Mutating a nanobody against a Bacillaceae DUF3906 domain-containing protein

The target, a DUF3906 domain-containing protein from Bacillaceae: MNLYRFEVELEDTSVEVIVAASADEVAFDTAEKEVEKNYLKLPIISSITLLEKKPIKKAVGFVIE

The starting binder, a nanobody (VHH): ELQLVESGGGLVQAGGSLTVSCAASGDTFSIVRIGWSRQAPGKERELVAEIVRGTTARYADTVKGRFTISRDNAKNTLYLQMNSLKPEDTAMYYCAAFTRSGYGIRTRHWGQGTQVTVSG

Folding the sequences together gives this model.
Amino acid sequence: MNLYRFEVELEDTSVEVIVAASADEVAFDTAEKEVEKNYLKLPIISSITLLEKKPIKKAVGFVIE
Amino acid sequence: ELQLVESGGGLVQAGGSLTVSCAASGDTFSIVRIGWSRQAPGKERELVAEIVRGTTARYADTVKGRFTISRDNAKNTLYLQMNSLKPEDTAMYYCAAFTRSGYGIRTRHWGQGTQVTVSG
């Protein structure tokens, strides 16, 4: 189980998404779903980039700048 | 390298039907999602329909019930059947594939587009 931080680029803006998942492919798919939940229509995602990944063994987190 | 080439656009009357095609070649195994987007003059590009891995199709609300996306994996070709066309469907239609394009990266690749014009 890992904690993932992604940058998701849309056509007009970027958002960061934090995901807990067991595998990289699941984490990418989850990041896409979370972005889509925040929109009334399906957004156009231009890219998804993995910025950080940490194993979840105890309390973990990221600094967001 | 992945290449996407659209075809089948044209002029059609309102209420009519049209099929556009997208031929995919090159690194087609990297594709995670493939679909259609469109851009009308003076408007932002919008997602129209998309096939996720396997056979799950998704549609924009504005085209549900009128458009059908399908894929012929043997020919690496994606289709969009557009029925009950309206003037507001007039746009450049782009094939787009979302791919694994490097370690920790997924990116969207675009074709050059095919014009669909709905008169009336």
């Amino acid at each position: 189980m890992n904690l993932y931080r992604f940058e998701v680029e849309l056509e007009d803006t970027s958002v960061e998404v934090i995901v807990a998942a067991s595998a990289d492919e699941v984490a990418f798919d989850t990041a896409e779903k979370e972005v889509e939940k925040n929109y009334l229509k399906l957004p156009i995602i231009s890219s998804i980039t993995l910025l950080e990944k940490k194993p979840i063994k105890k309390a973990v987190g990221f600094v967001i700048e | 390298e992945l290449q996407l080439v659209e075809s089948g656009g044209g002029l059609v009357q309102a209420g009519g039907s049209l099929t556009v095609s997208c031929a995919a070649s090159g690194d087609t195994f990297s594709i995670v999602r493939i679909g259609w987007s469109r851009q009308a003059p003076g408007k932002e590009r919008e997602l129209v329909a998309e096939i996720v891995r396997g056979t799950t199709a998704r549609y924009a609300d504005t085209v549900k019930g009128r458009f059908t996306i399908s894929r012929d994996n043997a020919k690496n070709t994606l289709y969009l059947q557009m029925n009950s066309l309206k003037p507001e469907d007039t746009a450049m239609y782009y094939c787009a594939a979302f791919t694994r394009s490097g370690y920790g990266i997924r990116t969207r690749h675009w074709g050059q587009g095919t014009q669909v014009t709905v008169s009336g």

The target site combined an acidic helical face (E25, F28, D29, E32 and E36), a largely hydrophobic loop (L42 to I45) and a strand (S46 to L50). The binder's CDR3 ran along the strand, arginines from its CDRs faced the helix, and its framework residues R45, L47 and W110 covered the loop. Numbering is sequential along each chain and follows no antibody scheme. All structures and outcomes here were computed, and none was confirmed by experiment.

Each variant was made from the baseline, the best design so far, and compared with it. The binder mutation R106K was predicted to be very harmful. In CDR3, R106 had formed salt bridges with target E25 and D29, rested against F28 and made a backbone hydrogen bond with I48. With lysine, the binder could not be placed reliably, which suggested that positive charge alone was not enough here.

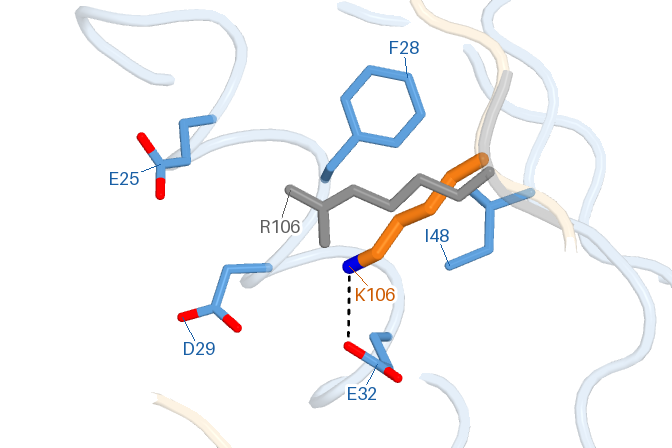
Binder mutation R106K, with the old side chain in gray, the new one in orange, and target E25, F28, D29, E32 and I48 in blue. Throughout, dashed lines are the polar contacts of just the one model drawn; the text counts only contacts that most of the models share.

R106L was also predicted to do great harm. Leucine could in principle lie against target F28, but it has no charge to offer E25 and D29. No dependable model of the complex emerged.

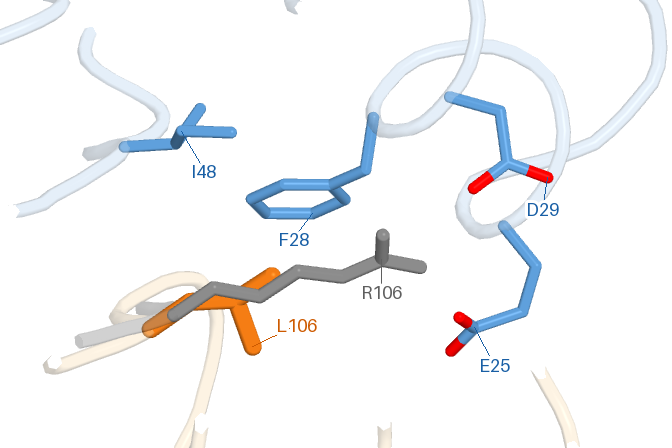
R106L beside target E25, F28, D29 and I48.

For Y59M, in CDR2, the predicted effect was harmful. Binder Y59 had made no consistent contact with the target, yet the binding mode became uncertain without it. The contacts did not explain this result.

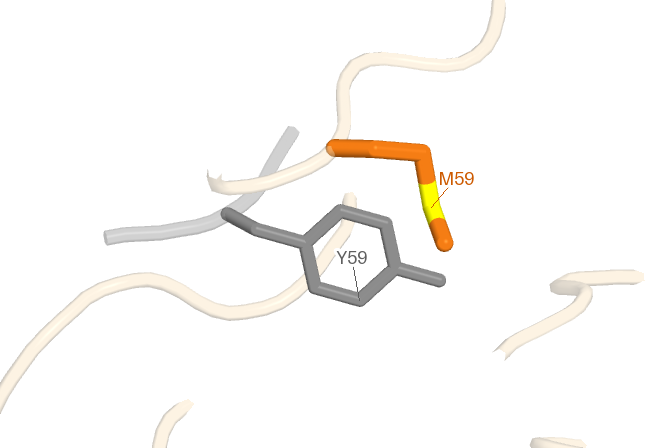
Y59M, with no target residue near enough to be drawn.

I105A, in CDR3, was predicted to be harmless but brought no gain, so the baseline stayed. Isoleucine and alanine both only grazed target F28, I48 and T49. The larger side chain apparently added little to the interface.

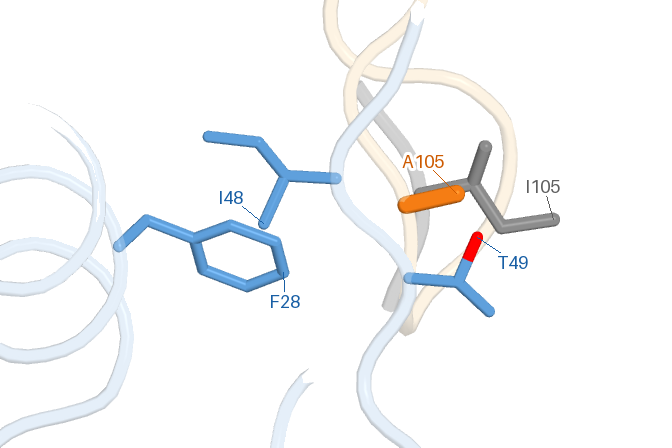
I105A with target F28, I48 and T49.

The CDR1 mutation R33K came out as harmful in the prediction. Binder R33 had lain against target E32 and formed salt bridges with E32 and E36, whereas lysine kept only the bridge to E32. Elsewhere, binder R58 lost its packing against target L42, and binder E44 no longer sat near the like-charged target D12. Arginine's longer reach and broad guanidinium group probably spanned the helix glutamates better.

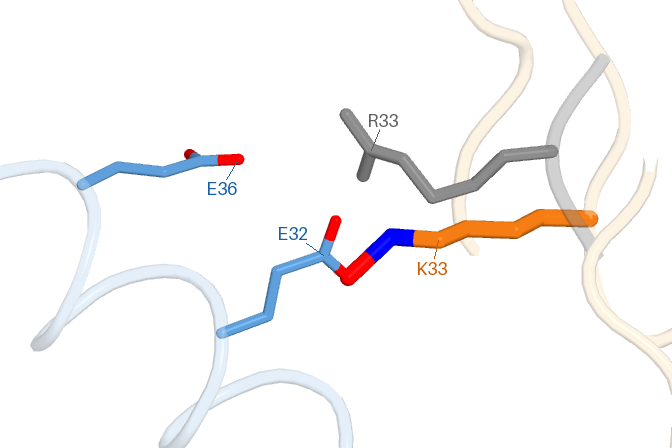
R33K near target E32 and E36.

R106Y was predicted to be severely harmful. An aromatic ring might seem a good partner for target F28, but tyrosine cannot replace the salt bridges to E25 and D29. The variant had no well-defined position on the target.

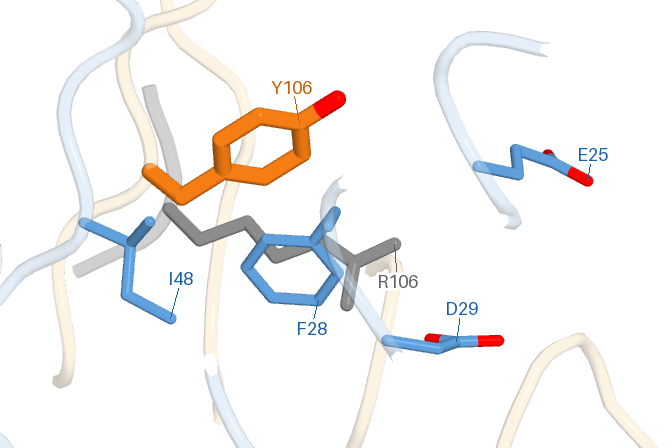
R106Y with target E25, F28, D29 and I48.

Further along CDR3, R108Y had a very harmful predicted effect. Binder R108 had hydrogen bonded to the backbone of target I45, and had both packed against S46 and paired with its backbone. Tyrosine left the docking unresolved, perhaps because a rigid ring fitted poorly where the target's loop joined its strand.

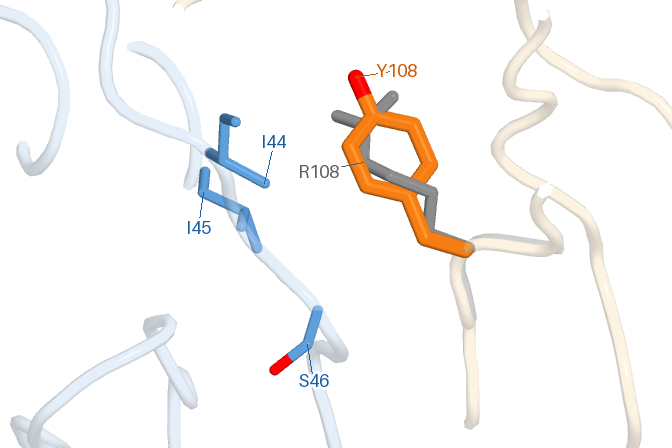
R108Y alongside target I44, I45 and S46.

G104Q, also in CDR3, was predicted to be highly harmful. The glycine had shared a backbone hydrogen bond with target L50, and glutamine gave no trustworthy complex. Glutamine has the same backbone bonding groups, so the likely difficulty was a lack of room or a loop shape that favored glycine.

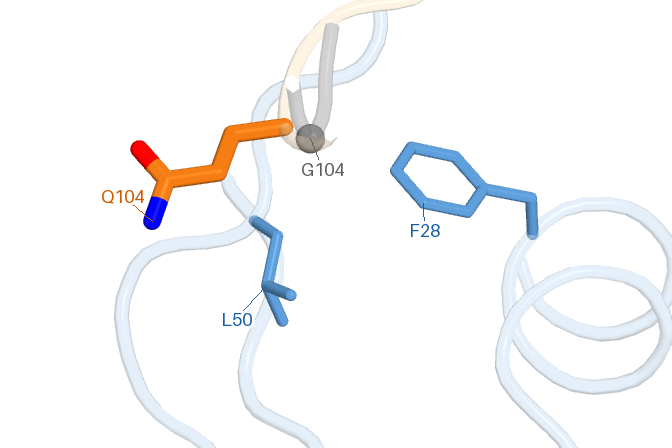
G104Q near target F28 and L50.

The prediction for G104E was likewise very harmful. The binder again lacked a settled placement, leaving the backbone bond to target L50 in doubt. Negative charge may have been unwelcome near this acidic site, but neutral glutamine had also failed, making the loss of glycine the simpler explanation.

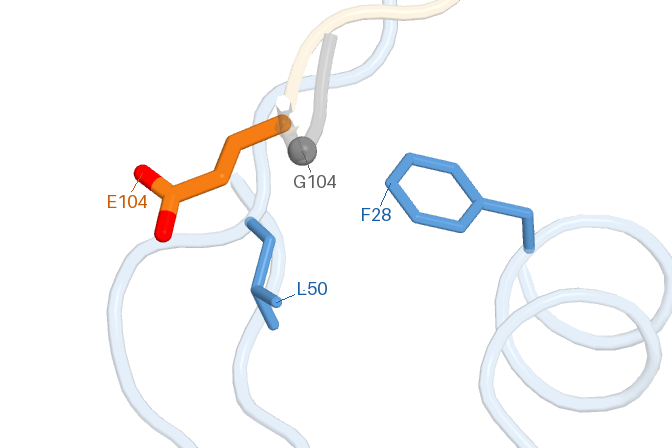
G104E near target F28 and L50.

F98M, in CDR3, was predicted to be helpful, and this variant became the baseline. Phenylalanine had pressed against target I45, S47 and I48, while methionine packed only against I45. A flexible hydrophobic chain may have fitted more comfortably than a rigid ring, even though it touched less of the target.

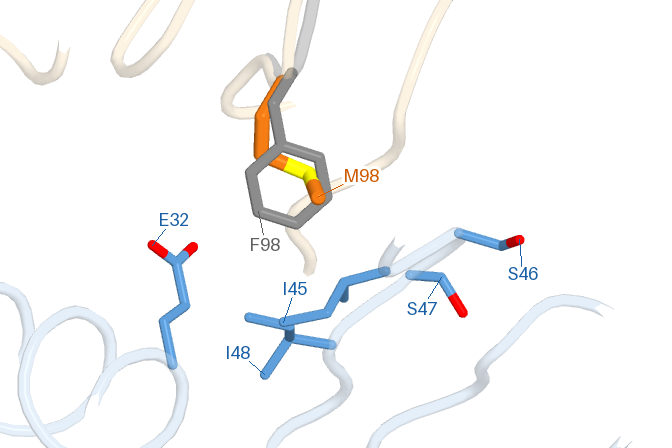
F98M among target E32, I45, S46, S47 and I48.

R106K, now made alongside M98, was again predicted to be very harmful. In this baseline, binder R106 formed a salt bridge with target E32 as well as E25 and D29, and kept its contacts with F28 and I48. Lysine yielded no reliable complex. Its compact amino group probably could not serve this acidic cluster as guanidinium did.

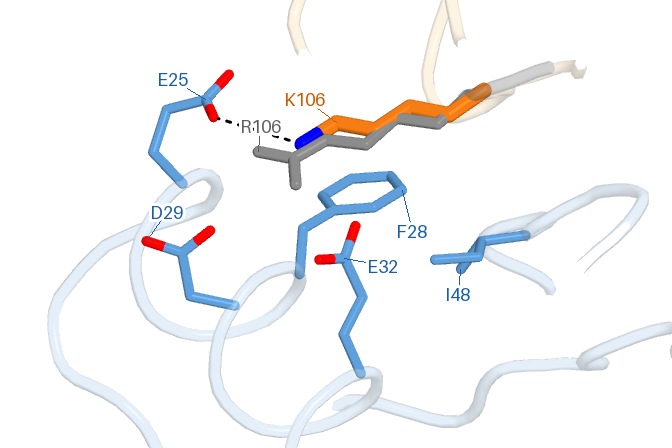
R106K with target E25, F28, D29, E32 and I48.

A strongly harmful effect was predicted for R106V. Valine is short, branched and uncharged, so it presumably could neither reach nor pair with the acids of the target helix. The binder's orientation was left uncertain.

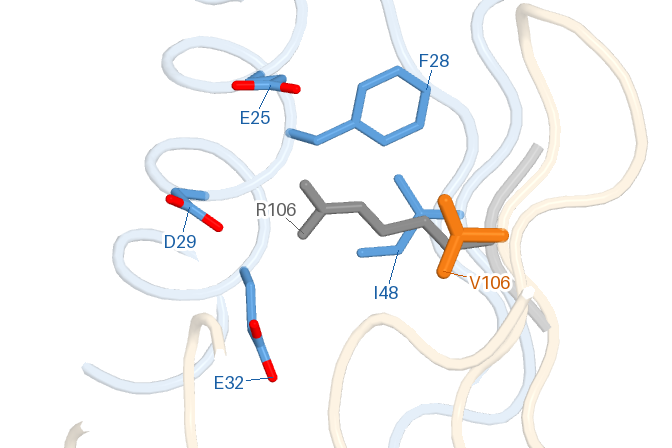
R106V beside target E25, F28, D29, E32 and I48.

R106Y, repeated on the M98 baseline, remained very harmful in the prediction. Once more no convincing arrangement was found, so the methionine evidently did not make up for the loss of arginine's salt bridges.

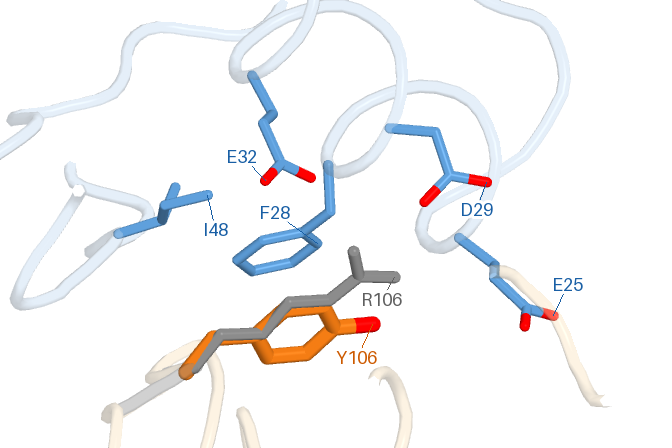
R106Y among target E25, F28, D29, E32 and I48.

R106N was predicted to be highly harmful too. Asparagine can donate hydrogen bonds, but it lacks the length and charge with which arginine had engaged target E25, D29 and E32. No clear binding mode emerged, suggesting that polarity alone was also insufficient.

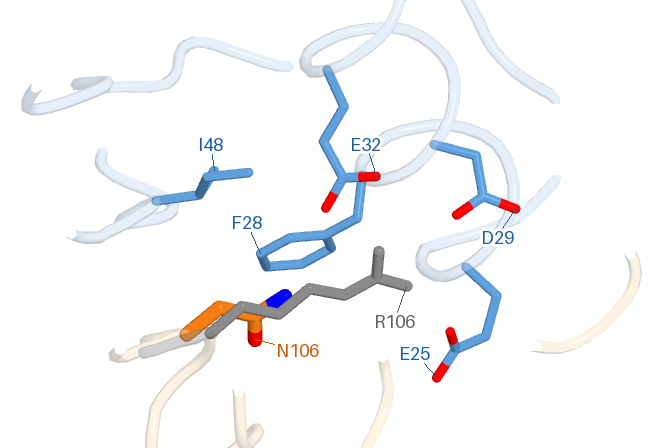
R106N near target E25, F28, D29, E32 and I48.

The CDR3 charge reversal R100E was predicted to be very harmful. Binder R100 had formed a salt bridge with target E25, whereas glutamate merely brushed F28. Binder R106 also lost its bridge to target D29. Placing an acid beside the acidic helix probably replaced attraction with repulsion and disturbed the neighboring pairing.

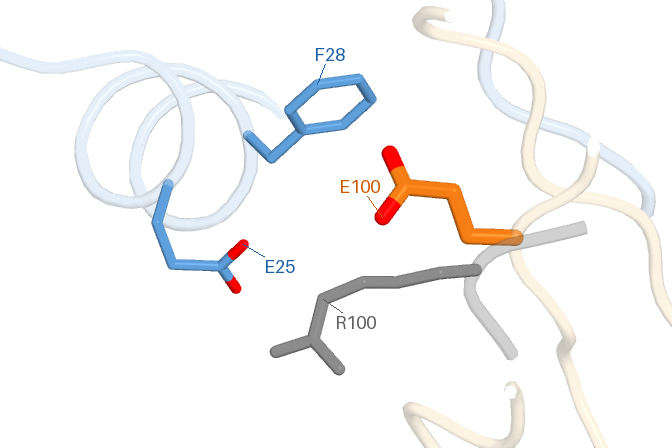
R100E with target E25 and F28.

For T107L, in CDR3, the predicted effect was helpful, and the mutation joined F98M in the baseline. Threonine had made only glancing contact with target S46 and S47, while leucine settled against S47. The larger nonpolar side chain likely covered more of the strand's surface.

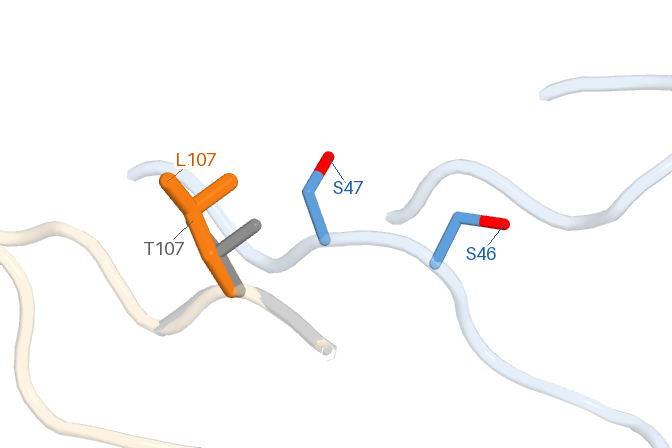
T107L beside target S46 and S47.

R58K, in CDR2, was predicted to be helpful and was carried forward. Lysine kept both the salt bridge to target E36 and the packing against L42, so the local contacts did not explain the gain. Elsewhere, binder R53 acquired a salt bridge with target E25, which hinted at an indirect benefit from a small shift in CDR2.

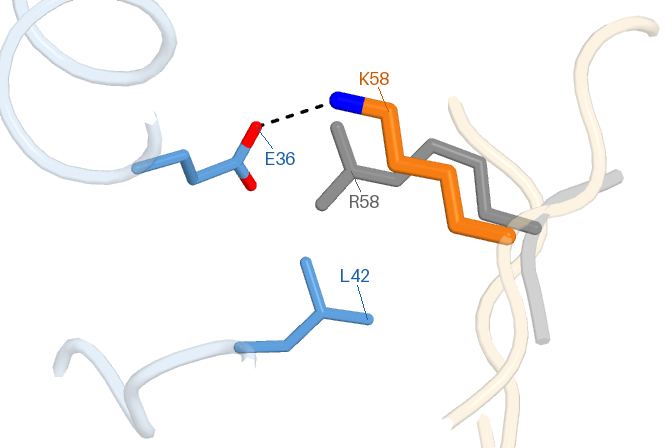
R58K with target E36 and L42.

The best design overall was F98M+T107L+R58K. It was predicted to be far better than the start, and its interface was modelled with confidence.

The final sequence: ELQLVESGGGLVQAGGSLTVSCAASGDTFSIVRIGWSRQAPGKERELVAEIVRGTTAKYADTVKGRFTISRDNAKNTLYLQMNSLKPEDTAMYYCAAMTRSGYGIRLRHWGQGTQVTVSG

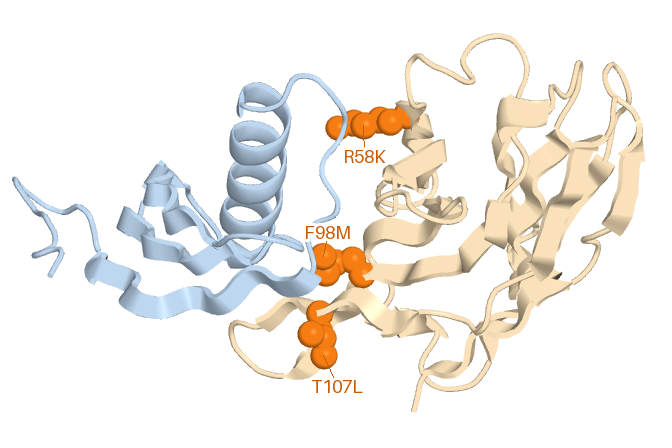
The whole final complex, with the target in pale blue, the binder in pale orange, and the side chains that differ from the start as orange spheres.

Against this target, the predictions favored positive side chains facing the acidic helix. Binder R106, which engaged target E25, D29, E32 and F28, tolerated none of the replacements tried, including lysine. Arginine was also preferred to lysine at binder position 33 and to glutamate at 100, and binder R53 paired with target E25 and D29 in the final model. Lysine did better at binder position 58, so the choice between basic residues depended on the position.

Along the target's strand and loop, the predictions favored a CDR3 that paired backbone to backbone through binder G104 and R108, with flexible methionine at 98 and leucine at 107 for packing, while the framework covered target L42 and I44. Binder position 105 accepted alanine. The changes to avoid were replacing R106, putting an acid at 100, adding a large side chain at 104, introducing tyrosine at 108, and exchanging Y59 for methionine despite its lack of steady contact with the target.